Reading a nanobody interface with a bacterial PilZ domain protein

The target, a bacterial PilZ domain-containing protein: MVLGIKSRGQPRAKVKWPVHIQTTRGSIYGVTTNVSTSGAYISCQEPSEVEGKLRVTIEVPHRRSLNIVARVVWHTVTTPNESTSGFGIGVKFAHISAKDRQLLKSLLAKHLERN

The starting nanobody: QVQLQESGGGSVQAGGSLRLSCVASGSTDKLMGTDWYRQAPGKQRELVAGIFGRDHLNYGDFVKGRFTISRDNAKNTVYLQMDSLKPEDTAVYYCAALFMDEGFNFPIYWGHGTQVTVSS

In silico complex, binder last:
């Protein structure tokens, strides 16, 4: 059963932006699969220790980094008969500055208008 | 490919300072981040400091303001300034560079390491 995940209630842009996740044991790197003003799906190579609230940094190309406290709402686990590529987590933004949220909102609006 | 060369390690008395350098050579256009890790004998490798993307810095909890990571993009060099060194900082320090390839994989390239020894 997929845990309750906030989806499709807000527009999501399919953008691939680099991501850093700070953990107590080190850095986890990934890329967004899609982003909304309130959450993101992140593809990463090492999903271990990604639980609860995470310090997430999203690098927006040609702009700046978004610094976000996010809560993991679900993650995928690769089965033995699948590649290890495609690990992913869904996050809901718990804290994002007003400046960062406004930037994200404006970028998503421009992205969705072109589609 | 990318090659990483650490330098600046050595021996110092407790309370002293060292500045480590990590020079990247080769194709660096897809470089997403550079981290410093350390590993003491018999211990697991641990993150010391990192730079991700344009301006995001992070530090391991044990650093407590004693170390500063910085970058000189013109020289493809990342520095680790280590102040107020303690004997427990004795370890091999490794530079690790994170890339994003065209398939959105994140290969990590490691340097050979530089020894830091802090005597009491």
């Amino acid at each position: 059963m997929v845990l309750g995940i906030k989806s499709r209630g807000q527009p999501r842009a399919k953008v691939k932006w680099p991501v850093h996740i700070q953990t107590t044991r080190g850095s986890i790197y990934g890329v967004t699969t899609n982003v909304s003003t309130s959450g993101a799906y992140i593809s990463c190579q090492e999903p271990s220790e990604v639980e609860g609230k995470l310090r997430v940094t999203i690098e927006v190309p040609h702009r700046r980094s978004l610094n976000i406290v996010a809560r993991v709402v679900w993650h995928t686990v690769t089965t033995p008969n699948e590649s290890t590529s495609g690990f992913g987590i869904g996050v809901k933004f718990a804290h994002i500055s007003a400046k960062d949220r406004q930037l994200l909102k404006s970028l998503l609006a421009k992205h969705l208008e072109r589609n | 490919q990318v090659q990483l060369q650490e330098s600046g390690g050595g021996s110092v008395q407790a309370g002293g300072s060292l500045r480590l350098s990590c020079v990247a050579s080769g194709s660096t256009d897809k470089l997403m981040g550079t981290d410093w890790y350390r590993q003491a004998p018999g211990k697991q490798r641990e993150l010391v400091a990192g730079i991700f993307g344009r301006d995001h810095l992070n530090y391991g909890d044990f650093v407590k303001g004693r170390f500063t990571i910085s970058r000189d993009n013109a020289k493809n060099t990342v520095y680790l300034q280590m102040d107020s060194l303690k004997p427990e900082d004795t370890a091999v320090y490794y530079c690790a560079a994170l890339f994003m390839d065209e398939g959105f994989n994140f290969p990590i390239y490691w340097g050979h390491g530089t020894q830091v020894t802090v005597s009491s």

The site lies mostly on the target's strands, including P18, H20, Q22, Y29, V31, T57 and E59, with loop residues such as K16 and Q45 nearby. Below, target residues are marked as such, and all others are the binder's. Numbering is sequential along each chain, not by an antibody scheme.

Every structure and outcome here is computed, with nothing measured in a lab. Each mutant is made from, and compared with, the best design so far, called the baseline.

Q: F52 in CDR2 rests against target P18, V19, H20, Y29, T57 and E59. What does F52->E do?

A: The mutant ranks worse and cannot be placed reliably. A carboxylate probably suits this largely nonpolar patch poorly, especially beside target E59.

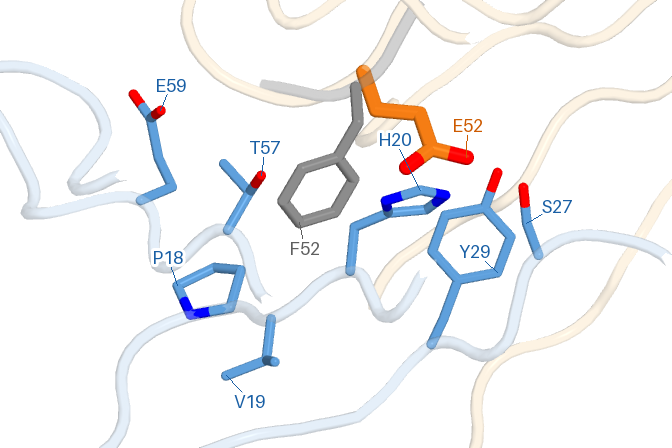
F52->E overlaid on the baseline pose near target P18, H20, Y29 and E59, with the old side chain gray, the new orange and the target blue. In every panel, a dashed line is a polar contact in that particular model; the text follows the consensus of the predictions, so the two can differ.

Q: N58 in CDR2 only grazes target H20, Q22 and S27. How does N58->Y fare?

A: It ranks far better and becomes the baseline. The tyrosine lies against target H20 and hydrogen-bonds to target Y29, so its longer reach likely outweighs some lost CDR3 packing.

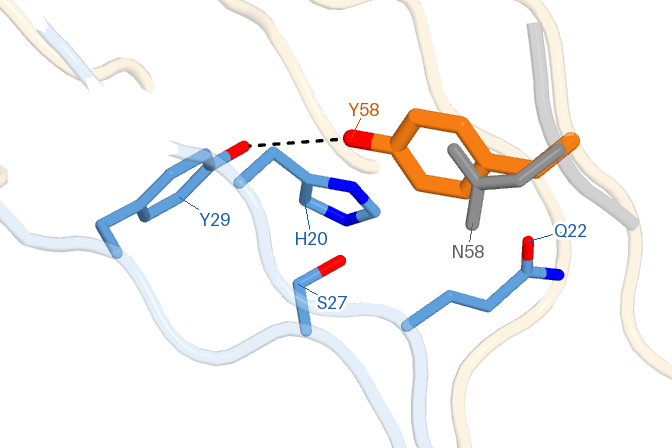
N58->Y beside target H20, Q22, S27 and Y29.

Q: With Y58 engaging target H20 and Y29, what follows from Y58->L?

A: The modelled interaction gets much weaker, and no dependable pose emerges. Hydrophobicity without a flat ring seems insufficient here.

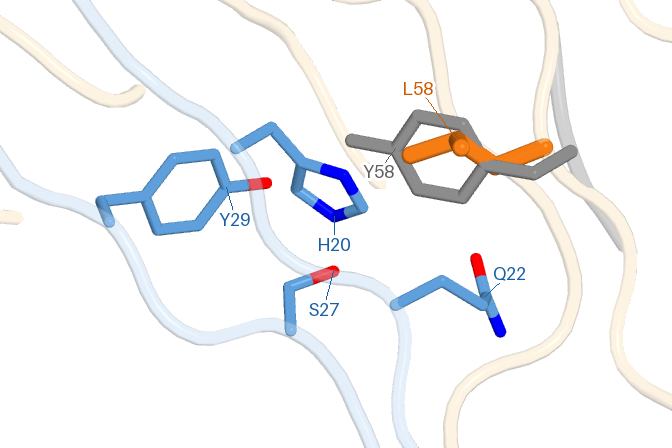
Y58->L beside target H20, Q22, S27 and Y29.

Q: F52 and Y58 both meet target H20 and Y29, R54 hydrogen-bonds to target E59 and R63, and G103 has no lasting contact. What about F52->N/R54->K/Y58->D/G103->A?

A: By the model, this mutant is far less likely to bind, and its placement is uncertain. Losing both rings is a plausible cause, though no mutation is isolated.

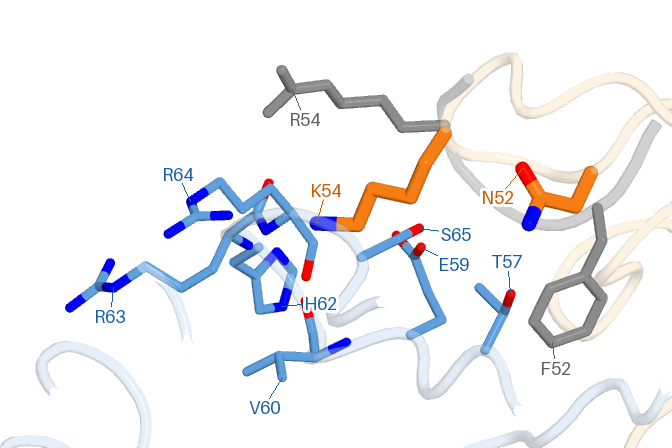
F52->N/R54->K overlaid on the baseline pose near target T57, E59 and R63.

Q: T28->S/M100->L/G103->N/N105->R changes residues with no steady hold on the target. Does it matter?

A: It ranks better, and all four mutations are carried forward. L100 brushes target P18, and the Y59 backbone gains a hydrogen bond to target Q22. These small changes do not reveal which mutation helps.

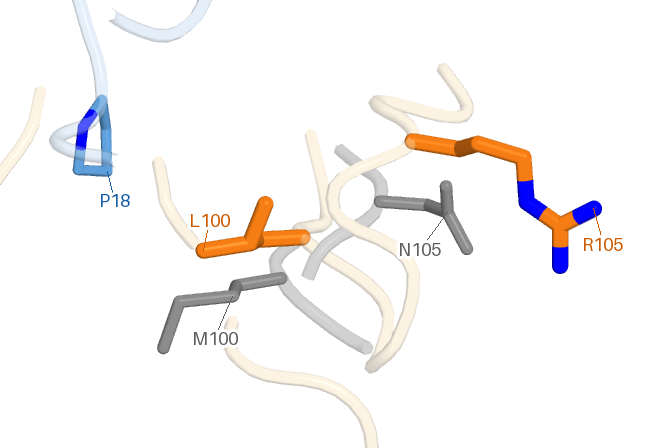
M100->L/N105->R with target P18.

Q: I108 in CDR3 leans on target Y29. What is the effect of I108->V?

A: The ranking is about level, so I108 stays. Valine loses the contact, and Y58 loses its hydrogen bond to target Y29, suggesting neither is essential.

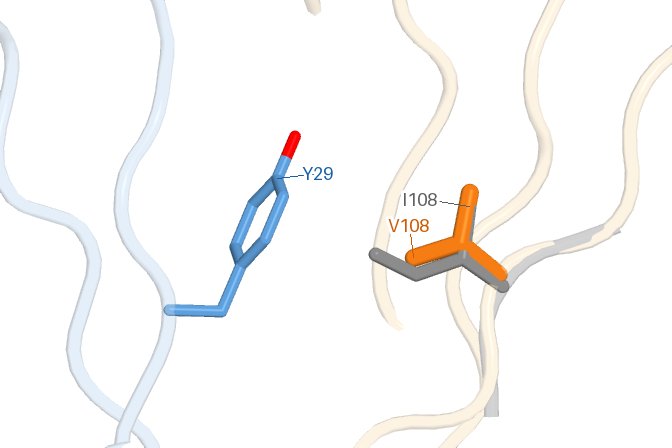
I108->V beside target Y29.

Q: L98 in CDR3 also sits against target Y29. How does L98->A compare?

A: It is predicted to stabilize the complex and joins the baseline. Alanine still touches target Y29, while F52 gains packing with target T57 and E59, and R105 with target Q45. H56 leaves target H20. The smaller side chain may let the surfaces settle together.

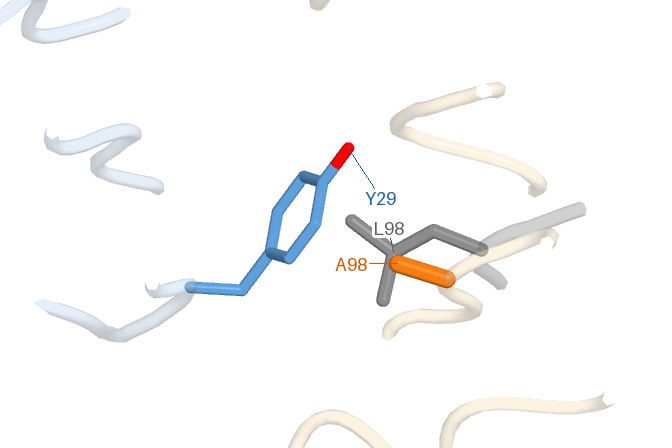
L98->A beside target Y29.

Q: T34 grazes target Y29, D35 hydrogen-bonds to target S27 and Y29, Y59 bonds to target Q22, and F106 covers target P18, Y29 and G30. What does T34->R/D35->R/Y59->R/F106->T do?

A: It ranks worse. R35 forms a salt bridge with target E46, but T106 misses target P18 and Y29, and Y37 leaves target G26. Bulky arginines may disturb the fit despite the added polar bonds.

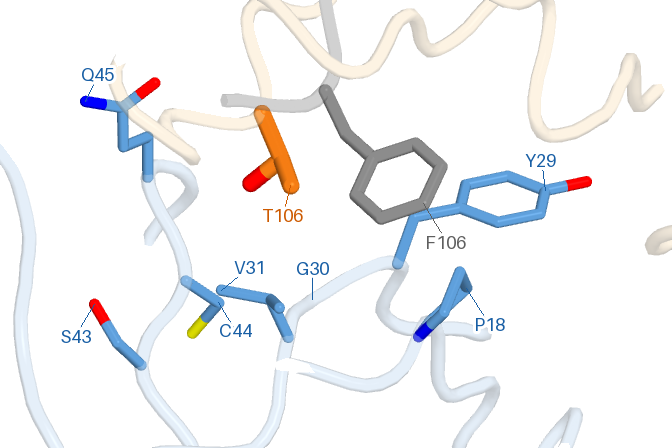
F106->T near target P18, Y29, G30 and V31.

Q: M32 contacts target P18 and E59, G33 and I108 border target Y29, and Y59 bonds to target Q22. What comes of M32->H/G33->M/Y59->N/I108->V?

A: The modelled interaction weakens. H32 and V108 lose contact, while M33 presses on target Y29. Either lost packing or crowding could be responsible.

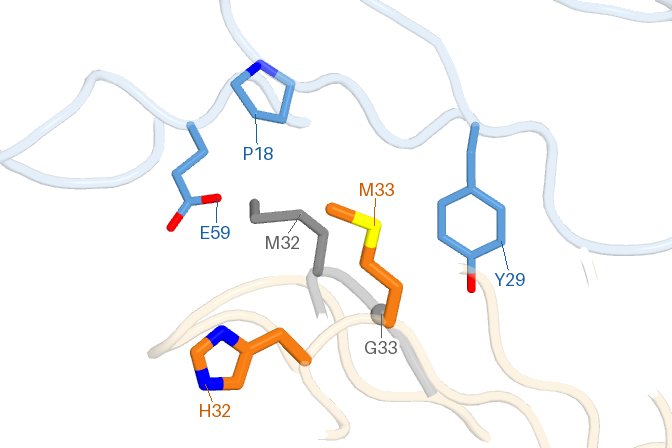
M32->H/G33->M near target P18, Y29 and E59.

Q: K30 in CDR1 has no persistent partner on the target. How does K30->I rank?

A: About the same, and it is not kept. R105 loses a hydrogen bond to target S83, but isoleucine stays clear of the target too, which probably explains the tolerance.

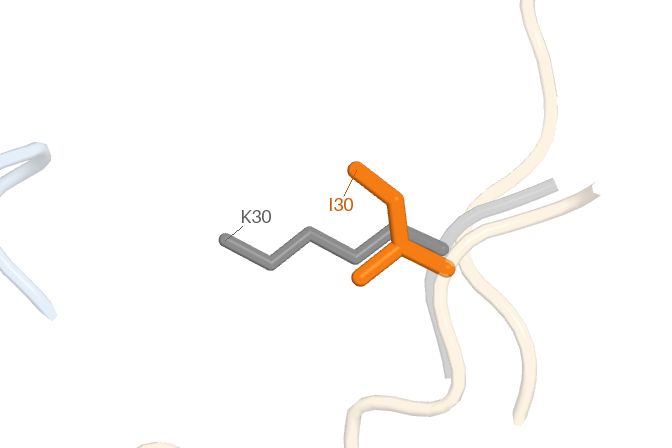
K30->I, with no target residue close enough to draw.

Q: G33 and I108 border target Y29, Y59 bonds to target Q22, and L100 skims target P18 and V31. What about G33->D/Y59->L/L100->V/I108->L?

A: It is predicted to destabilize the complex greatly. D33 meets target Y29, while M32, V100 and L108 lose contacts. L59 keeps its backbone bond. Burying a charge at position 33 is one possible cause.

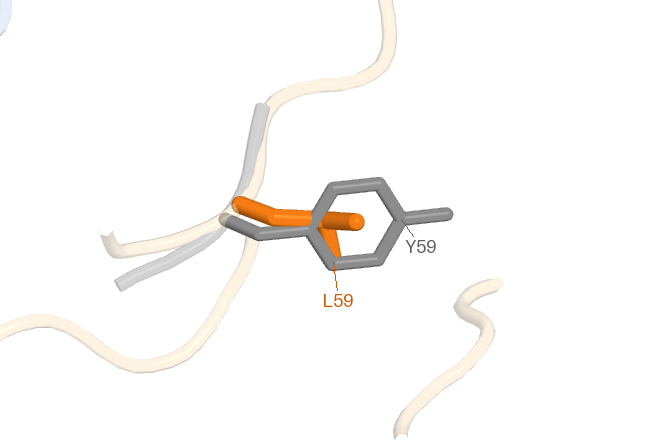
Y59->L, with no target residue close enough to draw.

Q: G33 in CDR1 makes only faint contact with target Y29. What does G33->V do alone?

A: It ranks far worse. Valine packs against target Y29, but F52 loses its packing there and Y58 its hydrogen bond. Glycine apparently leaves room that the target's ring needs.

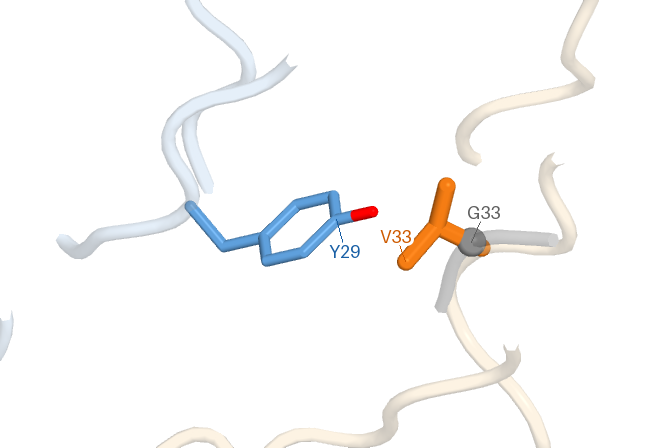
G33->V beside target Y29.

Q: G33 skims target Y29, N103 is free, F104 touches target K16 and V31, and R105 lies along target Q45, S83 and T84. How does G33->R/N103->R/F104->W/R105->M fare?

A: Binding becomes far less likely, by the model. W104 keeps its partners, M105 retains only target Q45, and R33 meets target Y29. Crowding at position 33 again fits, though the lost loop contacts may contribute.

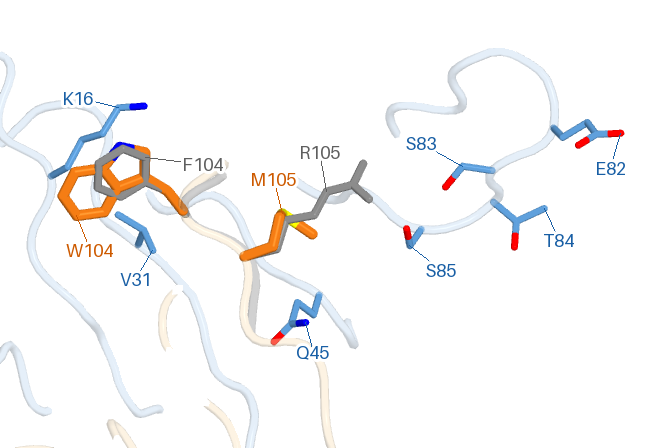
F104->W/R105->M near target K16, V31, Q45 and S83.

Q: I108 still rests on target Y29. What does I108->V do now that A98 is present?

A: The ranking again hardly moves, and the baseline stands. Valine just reaches target Y29, and F106 loses its backbone bond to target Q45, both apparently affordable changes.

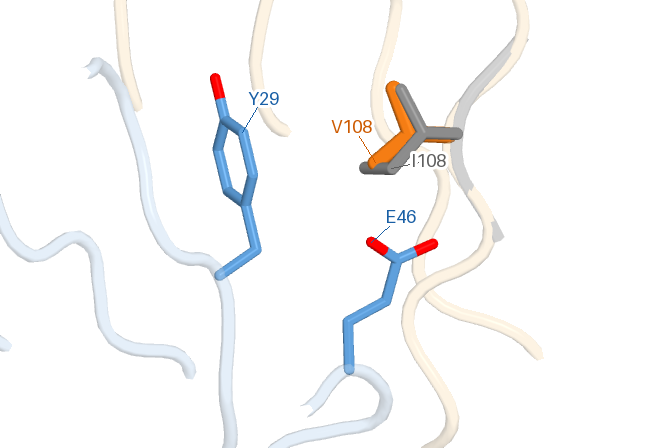
I108->V near target Y29 and E46.

Q: R54 bonds to the backbone of target R63, Y58 engages target H20, Q22 and Y29, and L100 and F104 adjoin target V31. What follows from R54->N/Y58->F/L100->Y/F104->M?

A: The modelled interaction holds steady, and nothing is adopted. F58 packs against target H20 and Q22 without hydrogen bonds, while Y100 and M104 touch target V31. The ring at 58 may matter more than its hydroxyl, although the other mutations could be compensating.

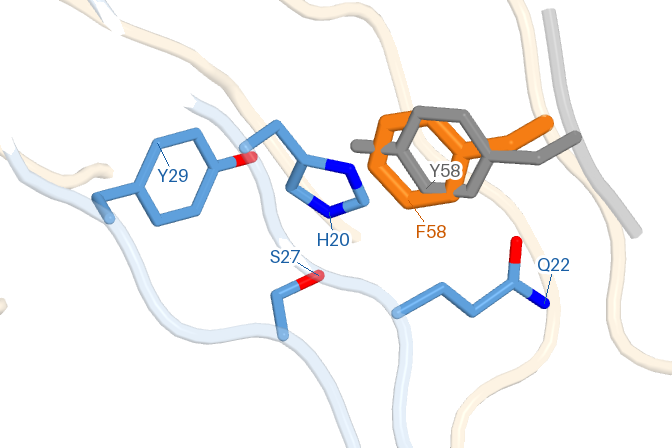
Y58->F beside target H20, Q22, S27 and Y29.

Q: F52 spans target P18, V19, H20, Y29, T57 and E59. How does F52->I compare?

A: It ranks worse. Isoleucine reaches only target H20 and Y29, the pose shifts, and H56 loses its hydrogen bond to target T57. This patch seems to need a broad ring.

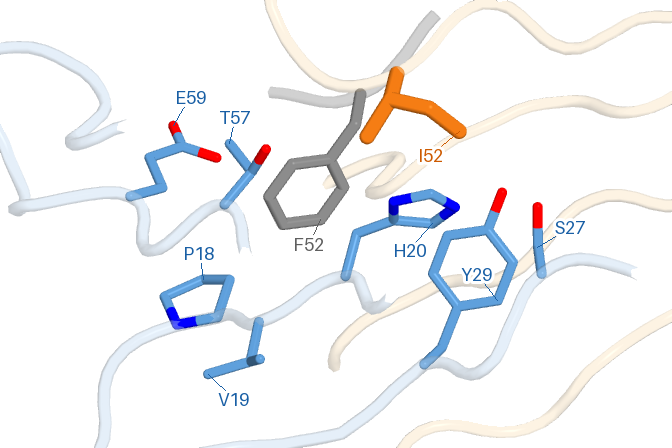
F52->I among target P18, H20, Y29, T57 and E59.

Q: F106 in CDR3 covers target P18, Y29 and G30, with a backbone bond to target Q45. What does F106->W do?

A: Predicted stability is essentially unchanged, so F106 remains. Tryptophan adds contact with target V31 and a hydrogen bond to the backbone of target G30, perhaps offset by lost bonds to target Q45 and S83.

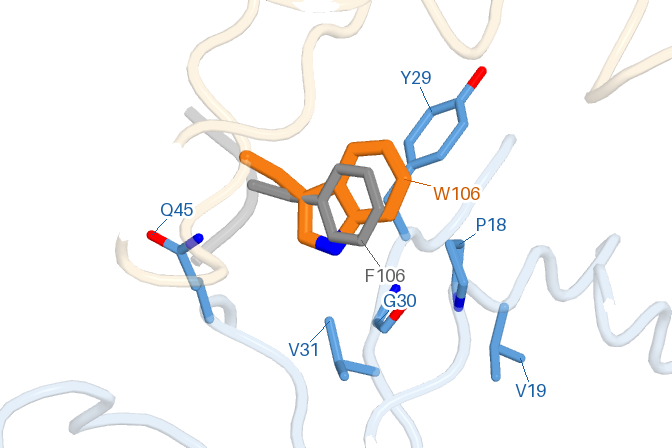
F106->W near target P18, Y29, G30 and V31.

Q: Starting from those same phenylalanine contacts, what about F106->V?

A: It roughly ties with the baseline and is set aside. Valine keeps target G30 and the backbone bond to target Q45. M32 now meets target Y29 and K30 pairs with target E59, possibly making up for the missing ring.

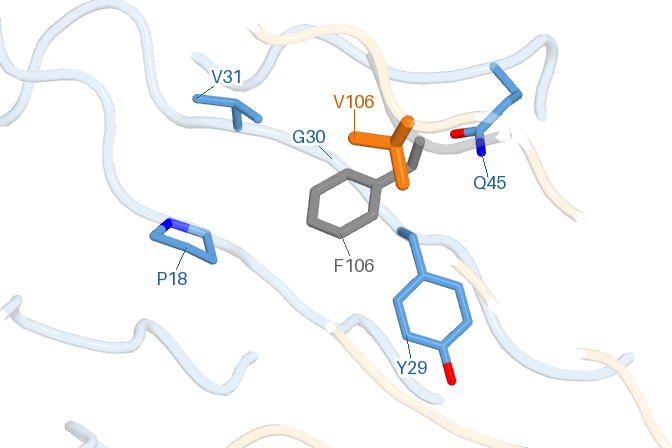
F106->V near target P18, Y29, G30 and Q45.

Q: G53 in CDR2 lies just within reach of target E59. How does G53->R rank?

A: It comes out about even and is not kept. Arginine forms a salt bridge with target E59 and touches target P18, but M32, R54 and F104 lose contacts. The trade, or the cost of stripping water from the charges, may cancel any gain.

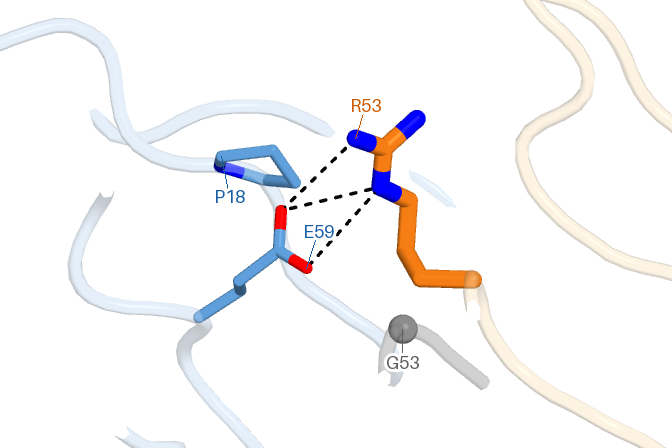
G53->R beside target P18 and E59.

The best design carries T28->S/N58->Y/L98->A/M100->L/G103->N/N105->R. It ranks far better than the start, and its interface is predicted with confidence.

Its sequence: QVQLQESGGGSVQAGGSLRLSCVASGSSDKLMGTDWYRQAPGKQRELVAGIFGRDHLYYGDFVKGRFTISRDNAKNTVYLQMDSLKPEDTAVYYCAAAFLDENFRFPIYWGHGTQVTVSS

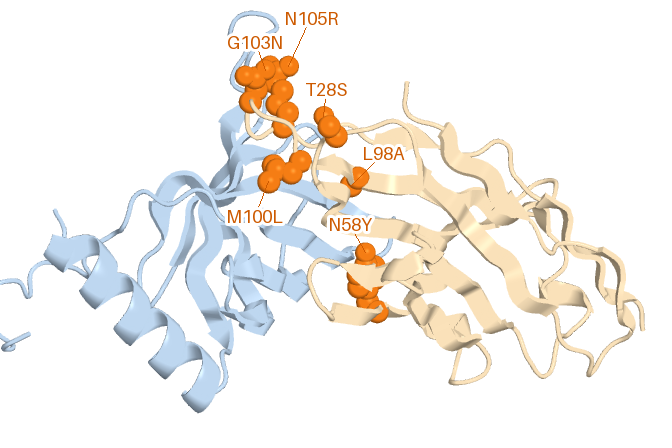
The final complex, with the target pale blue, the binder pale orange and side chains that differ from the start as orange spheres.

Against this target, the predictions favor two aromatic residues in CDR2: phenylalanine at 52, across the patch around target P18, H20 and T57, and tyrosine, or possibly phenylalanine, at 58 against target H20 and Q22. They also favor room around target Y29, with glycine at 33 and alanine at 98, while D35 supplies hydrogen bonds. In CDR3, F104 covers target K16 and V31, and R105 reaches target Q45, S83 and T84, though neither is tested alone.

Positions 30, 53, 106 and 108 tolerate the single mutations tried. The changes to avoid, by the model, are removing the ring at 52 or 58 and adding a side chain at 33. An extra contact or salt bridge does not by itself improve the predicted fit.